# Antibody side chains against nascent polypeptide-associated complex protein

The target is nascent polypeptide-associated complex protein from Thermoplasma volcanium: MIPGRMNSREMRRLMAQMGIKSTEMDDVKKVIFVGKEKDYVIENAQVTMIEAQGVKTFQVVGDFRETPKKQEGKKEETFPEDDIKLVMDQTGVAREKAIEALKAASGEPAQAILNLTQK

The starting antibody Fv, numbered sequentially along each chain: VH: QVQLVQSGAEVKKPGASVKVSCKAFGYTFTSSYIHWVRQAPGQGLEWVGWIYPATGLTRYAQKFQGRVTMTRDTSISTAYMELSRLRSDDTAVYYCARFDLFETPGLDSWGQGTMVTVSS VL: DIQMTQSPSSVSASVGDRVTIACQASQYIDRLLNWYQQRPGKAPQLLIYAASSLHSGVPSRFSGSGSGTDFTLTINSLQPEDFATYYCQQIYEEPWTFGGGTKLEIK

Here is the predicted structure of the unmutated complex.
């Protein structure tokens, strides 16, 4: 069952009764949780900020992955320019997206293209 | 996989206090309300109040105002209900239950209950 | 406080029967009414929220209806495990009062 299936009047009454506000953060596309040992990334994020009794919490839905802790001065990860171009040419995505897809596919351009073009 | 596990049964004399614990598993303890509901033997359900664990803010039914205190320890995901100046008609099973408006607007997970018996 | 009146207080029925339980609020509560099942010796379990929405994992033989002050819980094709006491609860305003319960006994 999808949460919030009540009509808007009923939802507003419960939210008011319990001191709750809900805000969709439509301008947030990615969330990064910075951990001690590694970072946690949610791509294509849908973020809802819930404020209850003055405390803000966030519900995040999206494509979850873990990444090694980012180091200051860390060398930028690179792939062969031909591979990046191939992904861009075959899928129409921007360079940054092509690099991200190559990362997710362990540097394999065929898999990156497949992942980006699945319907 | 939400689970609420309550402390064991208590036997108390009139005038004493009792503190029941409710430990939460399988969800973010601070994101939902904890409600307390009691049931006297052979009787129906009676709403006692709620606590919001993130802030510690509480609301109590008027008949319990002044005798009930709800607290929590977020480091161990545990809520507490303390009832003071006990009398024999406080004999009941005390339940904790989770309320999360954006999951299900109802008490969707209940503890197993804690029997509190008040007798001389 | 909002008073919730359930009827009947008890009902006996056979496996396979259709059973209807009523709940009436002392004032308008929109559809802010929940139904719970309590089997003997167990904690209550949420069946229905918002008058008619089935909670996850609840069999489709349960249904709820109503709005305003008059609500019903219907069990189609009663099963042995449905032997329990049923409670309605309004969540329109605090205190979140329950009905007095309906005990369903299987013949």
């Amino acid at each position: 069952m999808i949460p919030g299936r009540m009509n808007s009047r009923e939802m507003r009454r419960l939210m008011a009764q319990m001191g709750i506000k809900s805000t969709e953060m439509d301008d947030v596309k990615k969330v990064i949780f910075v951990g001690k040992e590694k970072d946690y990334v949610i791509e294509n994020a849908q973020v809802t900020m819930i404020e209850a009794q003055g405390v803000k919490t966030f519900q995040v839905v999206g494509d979850f992955r873990e990444t090694p802790k980012k180091q200051e001065g860390k060398k930028e990860e690179t792939f062969p320019e031909d591979d990046i171009k191939l992904v861009m040419d075959q899928t129409g995505v921007a360079r940054e997206k092509a690099i991200e897809a190559l990362k997710a596919a362990s540097g394999e351009p065929a898999q990156a293209i497949l992942n980006l073009t699945q319907k | 996989q939400v689970q609420l596990v309550q402390s064991g049964a208590e036997v108390k004399k009139p005038g004493a206090s009792v503190k029941v614990s409710c430990k939460a598993f399988g969800y973010t303890f601070t994101s939902s309300y904890i409600h307390w509901v009691r049931q006297a033997p052979g009787q129906g359900l009676e709403w006692v109040g709620w606590i919001y664990p993130a802030t510690g803010l509480t609301r109590y039914a008027q008949k319990f105002q002044g005798r009930v205190t709800m607290t929590r320890d977020t480091s161990i995901s545990t809520a507490y209900m303390e009832l003071s100046r006990l009398r024999s008609d406080d004999t009941a099973v005390y339940y904790c239950a989770r309320f999360d408006l954006f999951e299900t607007p109802g008490l969707d997970s209940w503890g197993q209950g804690t029997m509190v018996t008040v007798s001389s | 406080d909002i008073q919730m009146t359930q009827s009947p207080s008890s009902v006996s029925a056979s496996v396979g029967d259709r059973v209807t339980i009523a709940c009436q609020a002392s004032q308008y509560i929109d559809r802010l009414l929940n139904w719970y099942q309590q089997r003997p010796g167990k904690a209550p379990q949420l069946l229905i929220y918002a008058a008619s929405s089935l909670h996850s994992g609840v069999p489709s033989r349960f249904s709820g209806s109503g709005s305003g002050t008059d609500f019903t819980l219907t069990i189609n094709s009663l099963q042995p495990e449905d032997f329990a006491t049923y409670y309605c609860q309004q969540i329109y305003e605090e205190p979140w009062t329950f009905g007095g319960g309906t005990k369903l006994e299987i013949k």

All structures and binding effects here come from computation, and none has been measured.

## Heavy- and light-chain loops

The first variant, heavy-chain p.Tyr33Phe/p.Phe102Pro with light-chain p.Ile91Leu, ranks about level with the starting design. It removes a hydroxyl from CDR-H1 and an aromatic ring from CDR-H3, and moves a branch point in CDR-L3. Neither design docks convincingly, so there are no contacts to compare, and the start remains the baseline.

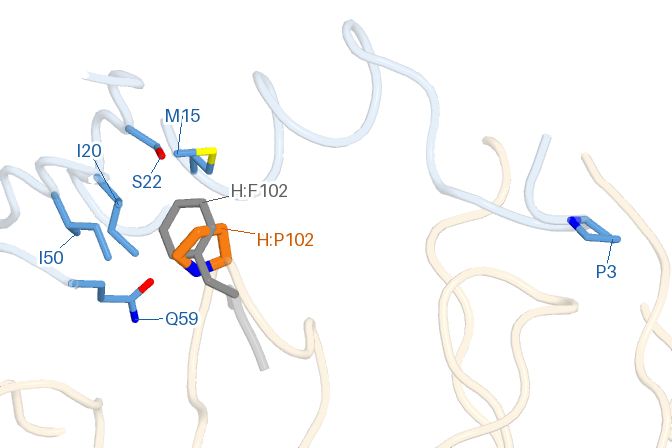
Heavy-chain p.Phe102Pro, with the old side chain gray, the new one orange, and target residues including Met15, Ile20 and Ile50 blue. Dashes in these pictures mark polar contacts in a single prediction; the description keeps to bonds found in a majority of the models.

Heavy-chain p.Thr55Ser with light-chain p.Tyr92Asp leaves predicted binding unchanged. Dropping a methyl group and trading a ring for a carboxylate still yields no reliable placement, so we learn little about either position.

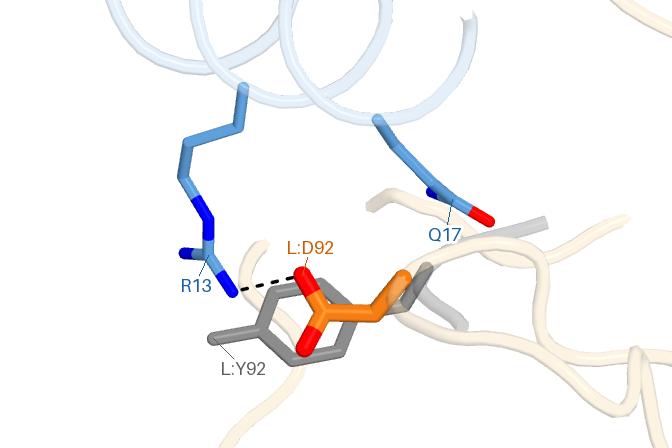
Light-chain p.Tyr92Asp with target Arg13 and Gln17.

Heavy-chain p.Leu101Ile with light-chain p.Ser53Thr is predicted to bind better and becomes the baseline. The antibody now has a defined position: heavy-chain Ile101 in CDR-H3 rests against target Met11, Leu14 and Met15 on a helix, and Ile20 on a strand. A branched hydrocarbon suits that greasy surface. Light-chain Thr53 only grazes target Arg5, but the gain cannot be assigned to either change alone.

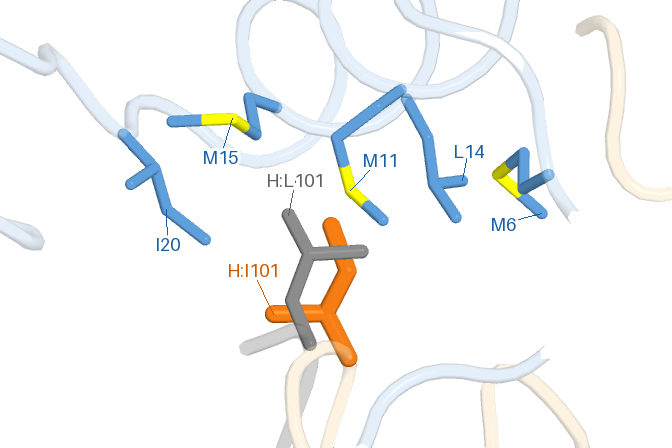
Heavy-chain p.Leu101Ile among target Met11, Leu14, Met15 and Ile20.

## Along the target helix

Heavy-chain p.Leu57Trp with light-chain p.Asp30Glu/p.Glu94Leu ranks slightly higher, and all three changes are carried forward. In CDR-H2, heavy-chain Trp57 keeps leucine's contact with target Gln53 and also reaches Met18. Heavy-chain Trp50 and Ile101 close in on that methionine too, although Ile101 leaves target Ile20. Light-chain Glu30 preserves the salt bridge to target Arg9, still near the like charge of Glu10, while light-chain Leu94 loses a backbone hydrogen bond to target Gln17. Better burial of the methionine may account for the small gain.

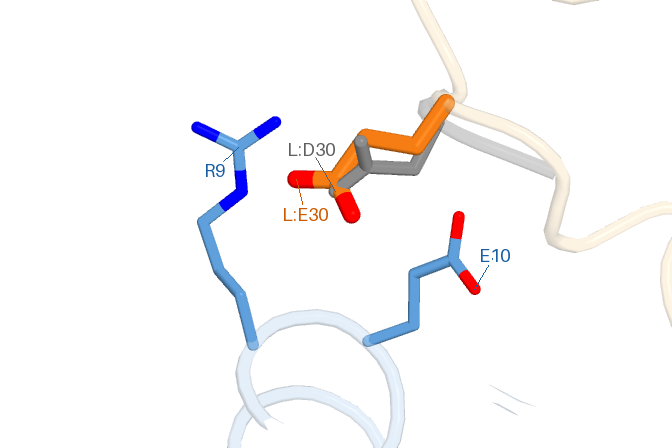
Light-chain p.Asp30Glu beside target Arg9 and Glu10.

Heavy-chain p.Tyr33Phe/p.Phe99Lys with light-chain p.Tyr92Gln is expected to be a far weaker binder, and it can no longer be placed reliably. In the baseline, heavy-chain Tyr33 hydrogen-bonds to the backbone of target Met18, heavy-chain Phe99 covers target Leu14 and Met18, and light-chain Tyr92 lies along target Arg13. Phenylalanine lacks tyrosine's hydroxyl, lysine brings charge to a hydrophobic patch, and glutamine offers no ring. Any of these could contribute.

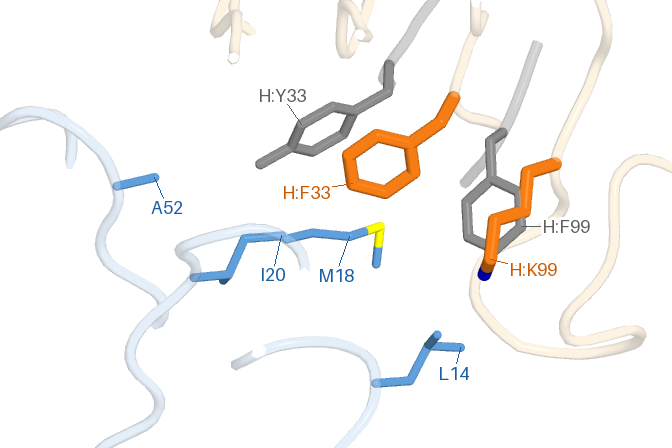
Heavy-chain p.Tyr33Phe/p.Phe99Lys with target Leu14, Met18 and Ile20.

With heavy-chain p.Asp100Arg and light-chain p.Glu93Gln, the ranking hardly moves and the baseline stays. Heavy-chain position 100 makes no lasting target contact with either charge, and light-chain position 93 only brushes target Arg13 and Gln17 as acid or amide. Such marginal involvement probably explains the tolerance.

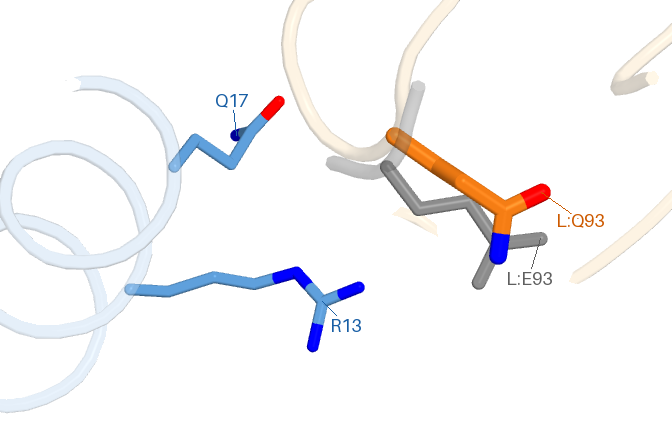
Light-chain p.Glu93Gln near target Arg13 and Gln17.

Heavy-chain p.Trp57Gly/p.Ile101Leu with light-chain p.Thr53Ser matches the baseline in silico and is not kept. Glycine gives up the tryptophan's contacts with target Met18 and Gln53, while heavy-chain Tyr33 gains a possibly compensating hydrogen bond to that glutamine. Heavy-chain Leu101 still covers target Met11, Leu14 and Met15. Both changes that first gave a defined complex are undone here, so they appear dispensable in this background.

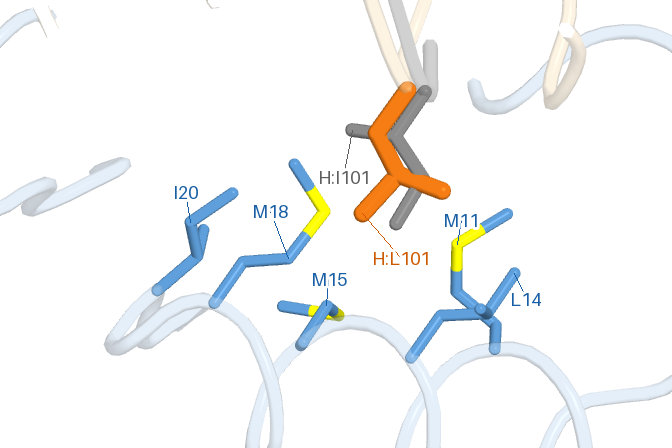
Heavy-chain p.Ile101Leu with target Met11, Leu14, Met15 and Met18.

Heavy-chain p.Trp57Asn/p.Ile101Phe/p.Pro105His makes no real difference to predicted binding, so the baseline holds. The asparagine hydrogen-bonds to target Gln53, and the phenylalanine extends to target Ile2 and Ile20. Where proline touched only target Met6, histidine also reaches Gly4, Met11 and Leu14 and bonds to the Pro3 backbone. Target Met18, however, loses its contacts with heavy-chain positions 50, 57 and 101, which may cancel those additions.

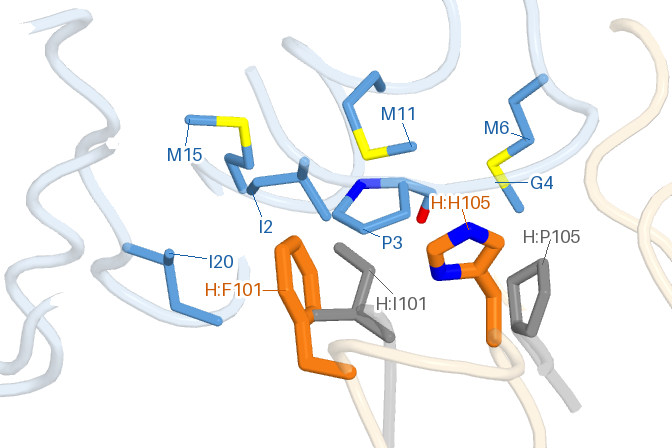
Heavy-chain p.Ile101Phe/p.Pro105His with target Ile2, Pro3, Met6, Met11 and Ile20.

Heavy-chain p.Tyr33Trp with light-chain p.Tyr92His/p.Trp96Asp underperforms in silico and loses any well-defined docking. In the baseline, light-chain Trp96 sits against target Leu14 and Met18 and hydrogen-bonds to Gln17. A small, charged aspartate is probably a poor substitute on that surface. The two tyrosines also engage the helix, though, so the cause is not isolated.

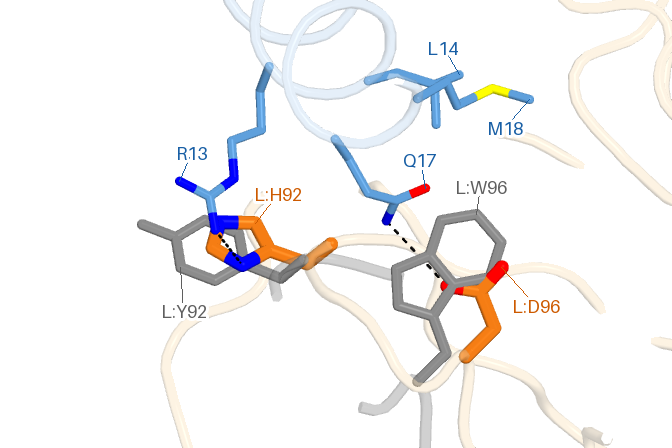
Light-chain p.Tyr92His/p.Trp96Asp with target Arg13, Leu14, Gln17 and Met18.

Heavy-chain p.Ser32Ala/p.Trp57Gly with light-chain p.Glu30Asp ranks alongside the baseline and is set aside. Heavy-chain position 32 has no persistent target contact either way. The glycine again uncovers part of target Met18, as heavy-chain Tyr33 and Trp50 pick up target Gln53. Light-chain Asp30 pairs with target Arg9 just as glutamate does, suggesting that either acid is long enough.

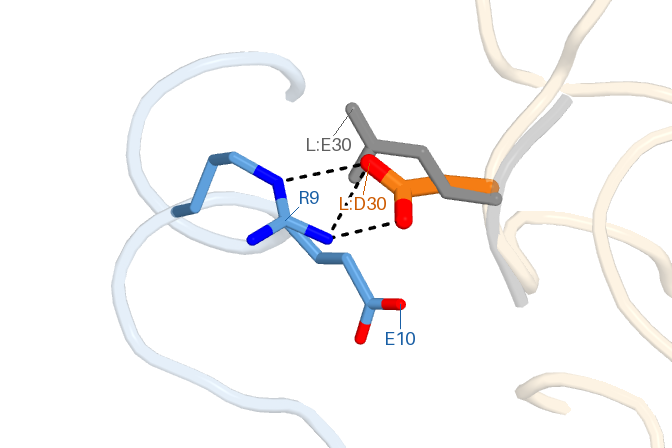
Light-chain p.Glu30Asp beside target Arg9 and Glu10.

Light-chain p.Arg31His/p.Tyr49Asn is predicted to bind about as well as the baseline, which stays. Histidine replaces the arginine's salt bridge to target Glu10 with a hydrogen bond and keeps the backbone bond, apparently an adequate exchange. The framework tyrosine only skimmed target Gly4, so little is lost when asparagine makes no regular contact.

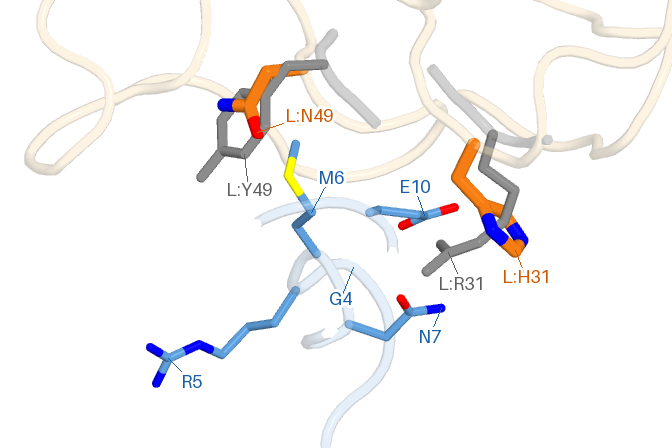
Light-chain p.Arg31His/p.Tyr49Asn with target Gly4, Arg5 and Glu10.

## The target strands and the Gln53 loop

Heavy-chain p.Tyr52Asn/p.Ala54Leu with light-chain p.Glu93Gln outperforms the baseline in silico by a wide margin and replaces it. Heavy-chain Tyr52 leaned on target Ala52, whereas the smaller asparagine hydrogen-bonds to target Gln53, as heavy-chain Tyr33 and Thr55 now do too. A glutamine amide both donates and accepts hydrogen bonds, so it suits this polar cluster. Heavy-chain Leu54 makes hydrophobic contact with target Val55, which alanine scarcely reached. The light-chain change remains peripheral and was part of a neutral variant earlier, so the CDR-H2 pair is the likelier source of the gain.

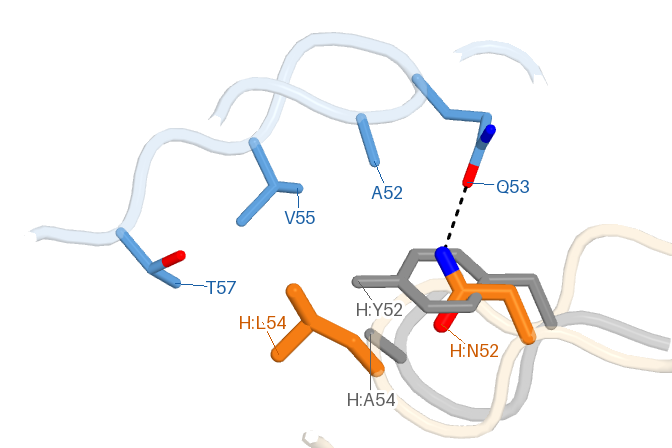
Heavy-chain p.Tyr52Asn/p.Ala54Leu with target Ala52, Gln53 and Val55.

With heavy-chain p.Phe102Val and light-chain p.Glu30Asp/p.Tyr49Ile, predicted binding is reduced. Heavy-chain Phe102 spans target Met15 on the helix and Ile20, Ser22 and Ile50 on the strands, while valine manages only glancing contacts. Light-chain Asp30 keeps its salt bridge and light-chain Ile49 finds target Ile2, so the missing phenylalanine ring is the most plausible cause.

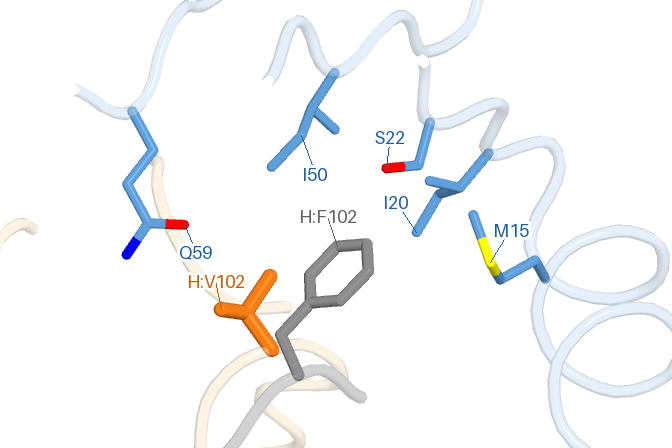
Heavy-chain p.Phe102Val among target Met15, Ile20, Ser22 and Ile50.

Heavy-chain p.Trp57Gly with light-chain p.Gln93Glu ranks about the same and is not adopted. The tryptophan's contact with target Met18 disappears, and heavy-chain Leu54 slips off target Val55. Light-chain Glu93 gains a salt bridge to target Arg13 and a backbone hydrogen bond to Gln17, which may offset those losses.

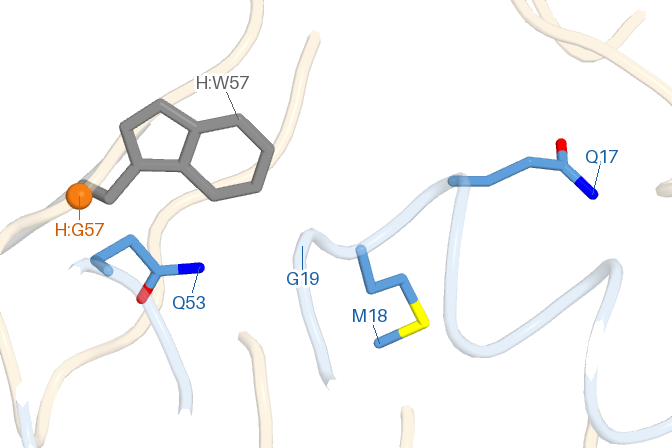
Heavy-chain p.Trp57Gly with target Gln17, Met18 and Gln53.

Heavy-chain p.Ser32Ala/p.Trp57Gly with light-chain p.Gln93Glu also leaves predicted binding, and the baseline, unchanged. The alanine stays clear of the target, and glycine sheds the same packing. Here light-chain Glu93 bonds through its backbone to target Gln17 without forming the salt bridge, so that bridge seems unnecessary for holding rank.

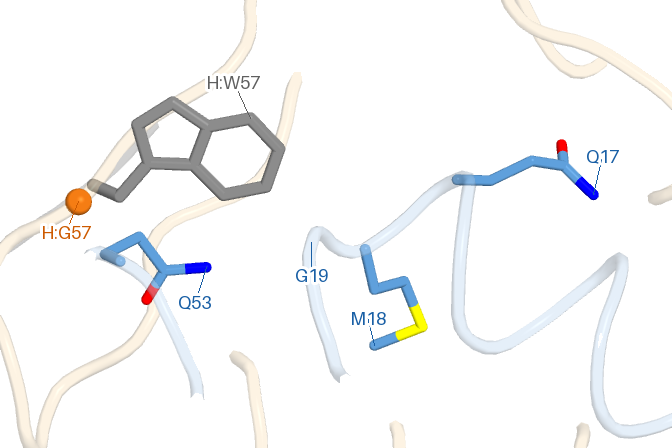
Heavy-chain p.Trp57Gly near target Met18, Gly19 and Gln53.

## The CDR-L1 and CDR-H2 flanks

Heavy-chain p.Pro105Phe with light-chain p.Arg31His/p.Leu32Tyr is predicted to bind worse. The phenylalanine reaches beyond target Met6 to Met11 and Leu14, and the tyrosine adds target Leu14 and a hydrogen bond to the Glu10 backbone. Against that, histidine forfeits the arginine's salt bridge, heavy-chain Ile101 leaves target Met11 and Met18, and heavy-chain Tyr33 loses its bond to target Gln53. Since this histidine was tolerated before, the other two rings may be displacing useful contacts as they make their own.

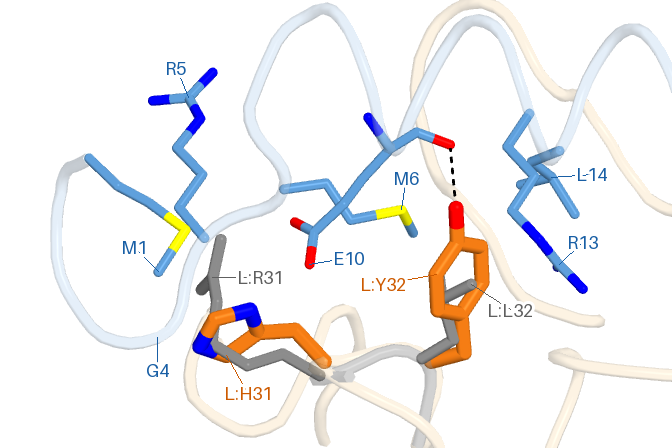
Light-chain p.Arg31His/p.Leu32Tyr with target Met6, Glu10, Arg13 and Leu14.

Heavy-chain p.Trp57Leu with light-chain p.Glu30Tyr ranks far lower than the baseline. Leucine stays against target Gln53 but no longer reaches Met18. Tyrosine lies along target Arg9 and Glu10 and hydrogen-bonds to the arginine, but it has no charge to sustain the salt bridge. Because heavy-chain position 57 tolerates even glycine, losing the light-chain acid is the likelier reason for the drop.

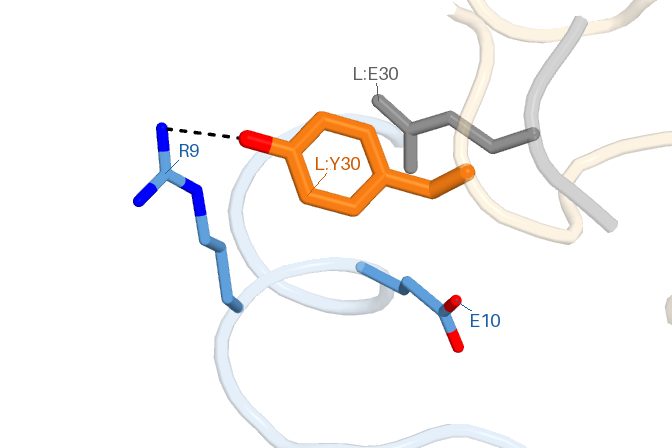
Light-chain p.Glu30Tyr beside target Arg9 and Glu10.

Heavy-chain p.Asn52Tyr/p.Leu54Ala/p.Trp57Gly is expected to be a much weaker binder. Tyrosine rests on target Ala52 and Gln53 without the asparagine's hydrogen bond, heavy-chain Thr55 loses its bond to that glutamine, and alanine falls nearly out of reach of target Val55. Glycine at heavy-chain position 57 has repeatedly been tolerated, which points to the other two changes, without separating them.

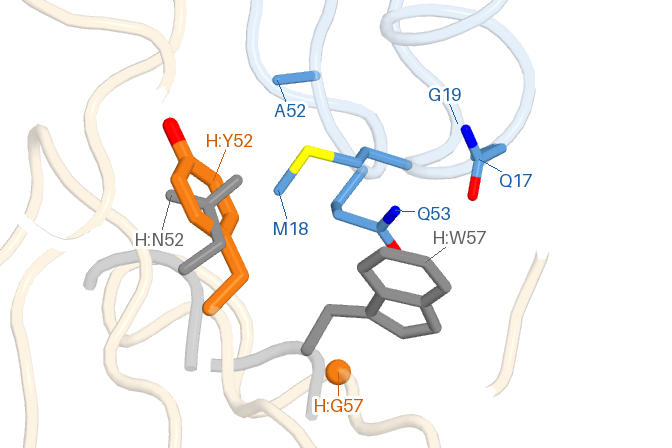
Heavy-chain p.Asn52Tyr/p.Trp57Gly with target Met18, Ala52 and Gln53.

## The interface as a whole

The best design carries heavy-chain p.Tyr52Asn/p.Ala54Leu/p.Leu57Trp/p.Leu101Ile and light-chain p.Asp30Glu/p.Ser53Thr/p.Glu93Gln/p.Glu94Leu. It ranks far higher than the start, and its interface is predicted with moderate confidence.

Its sequence: VH: QVQLVQSGAEVKKPGASVKVSCKAFGYTFTSSYIHWVRQAPGQGLEWVGWINPLTGWTRYAQKFQGRVTMTRDTSISTAYMELSRLRSDDTAVYYCARFDIFETPGLDSWGQGTMVTVSS VL: DIQMTQSPSSVSASVGDRVTIACQASQYIERLLNWYQQRPGKAPQLLIYAASTLHSGVPSRFSGSGSGTDFTLTINSLQPEDFATYYCQQIYQLPWTFGGGTKLEIK

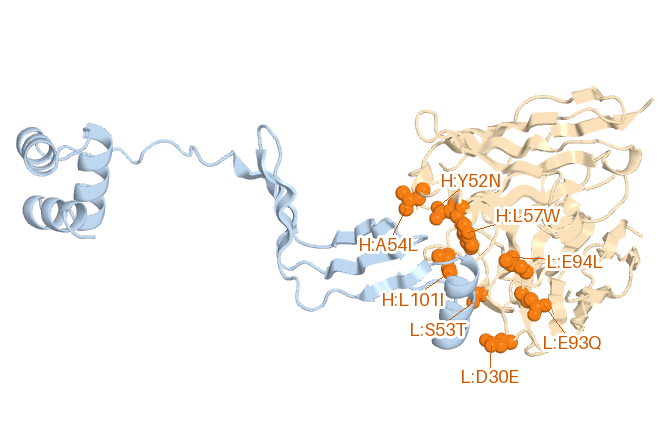
The final complex, with the target pale blue, the antibody pale orange, and side chains that differ from the start shown as orange spheres.

The predictions favor hydrophobic cover for target Met11, Leu14, Met15, Met18 and Ile20. Heavy-chain position 101 accepts isoleucine, leucine or phenylalanine, while position 102 appears to need its ring. Heavy-chain Tyr33 and Phe99 and light-chain Tyr92 and Trp96 also look worth keeping, although they were only changed in combination.

On one flank, the predictions favor a small polar side chain at heavy-chain position 52, bonding to target Gln53, together with a leucine at heavy-chain position 54 near target Val55. On the other, they favor an acid of either length at light-chain position 30, facing target Arg9. Heavy-chain positions 32, 57 and 100 and light-chain position 93 seem to leave more freedom.

They argue against putting charge on the hydrophobic face of the helix, shrinking heavy-chain Phe102, trading the light-chain acid at position 30 for tyrosine, or adding large rings together at heavy-chain position 105 and light-chain position 32.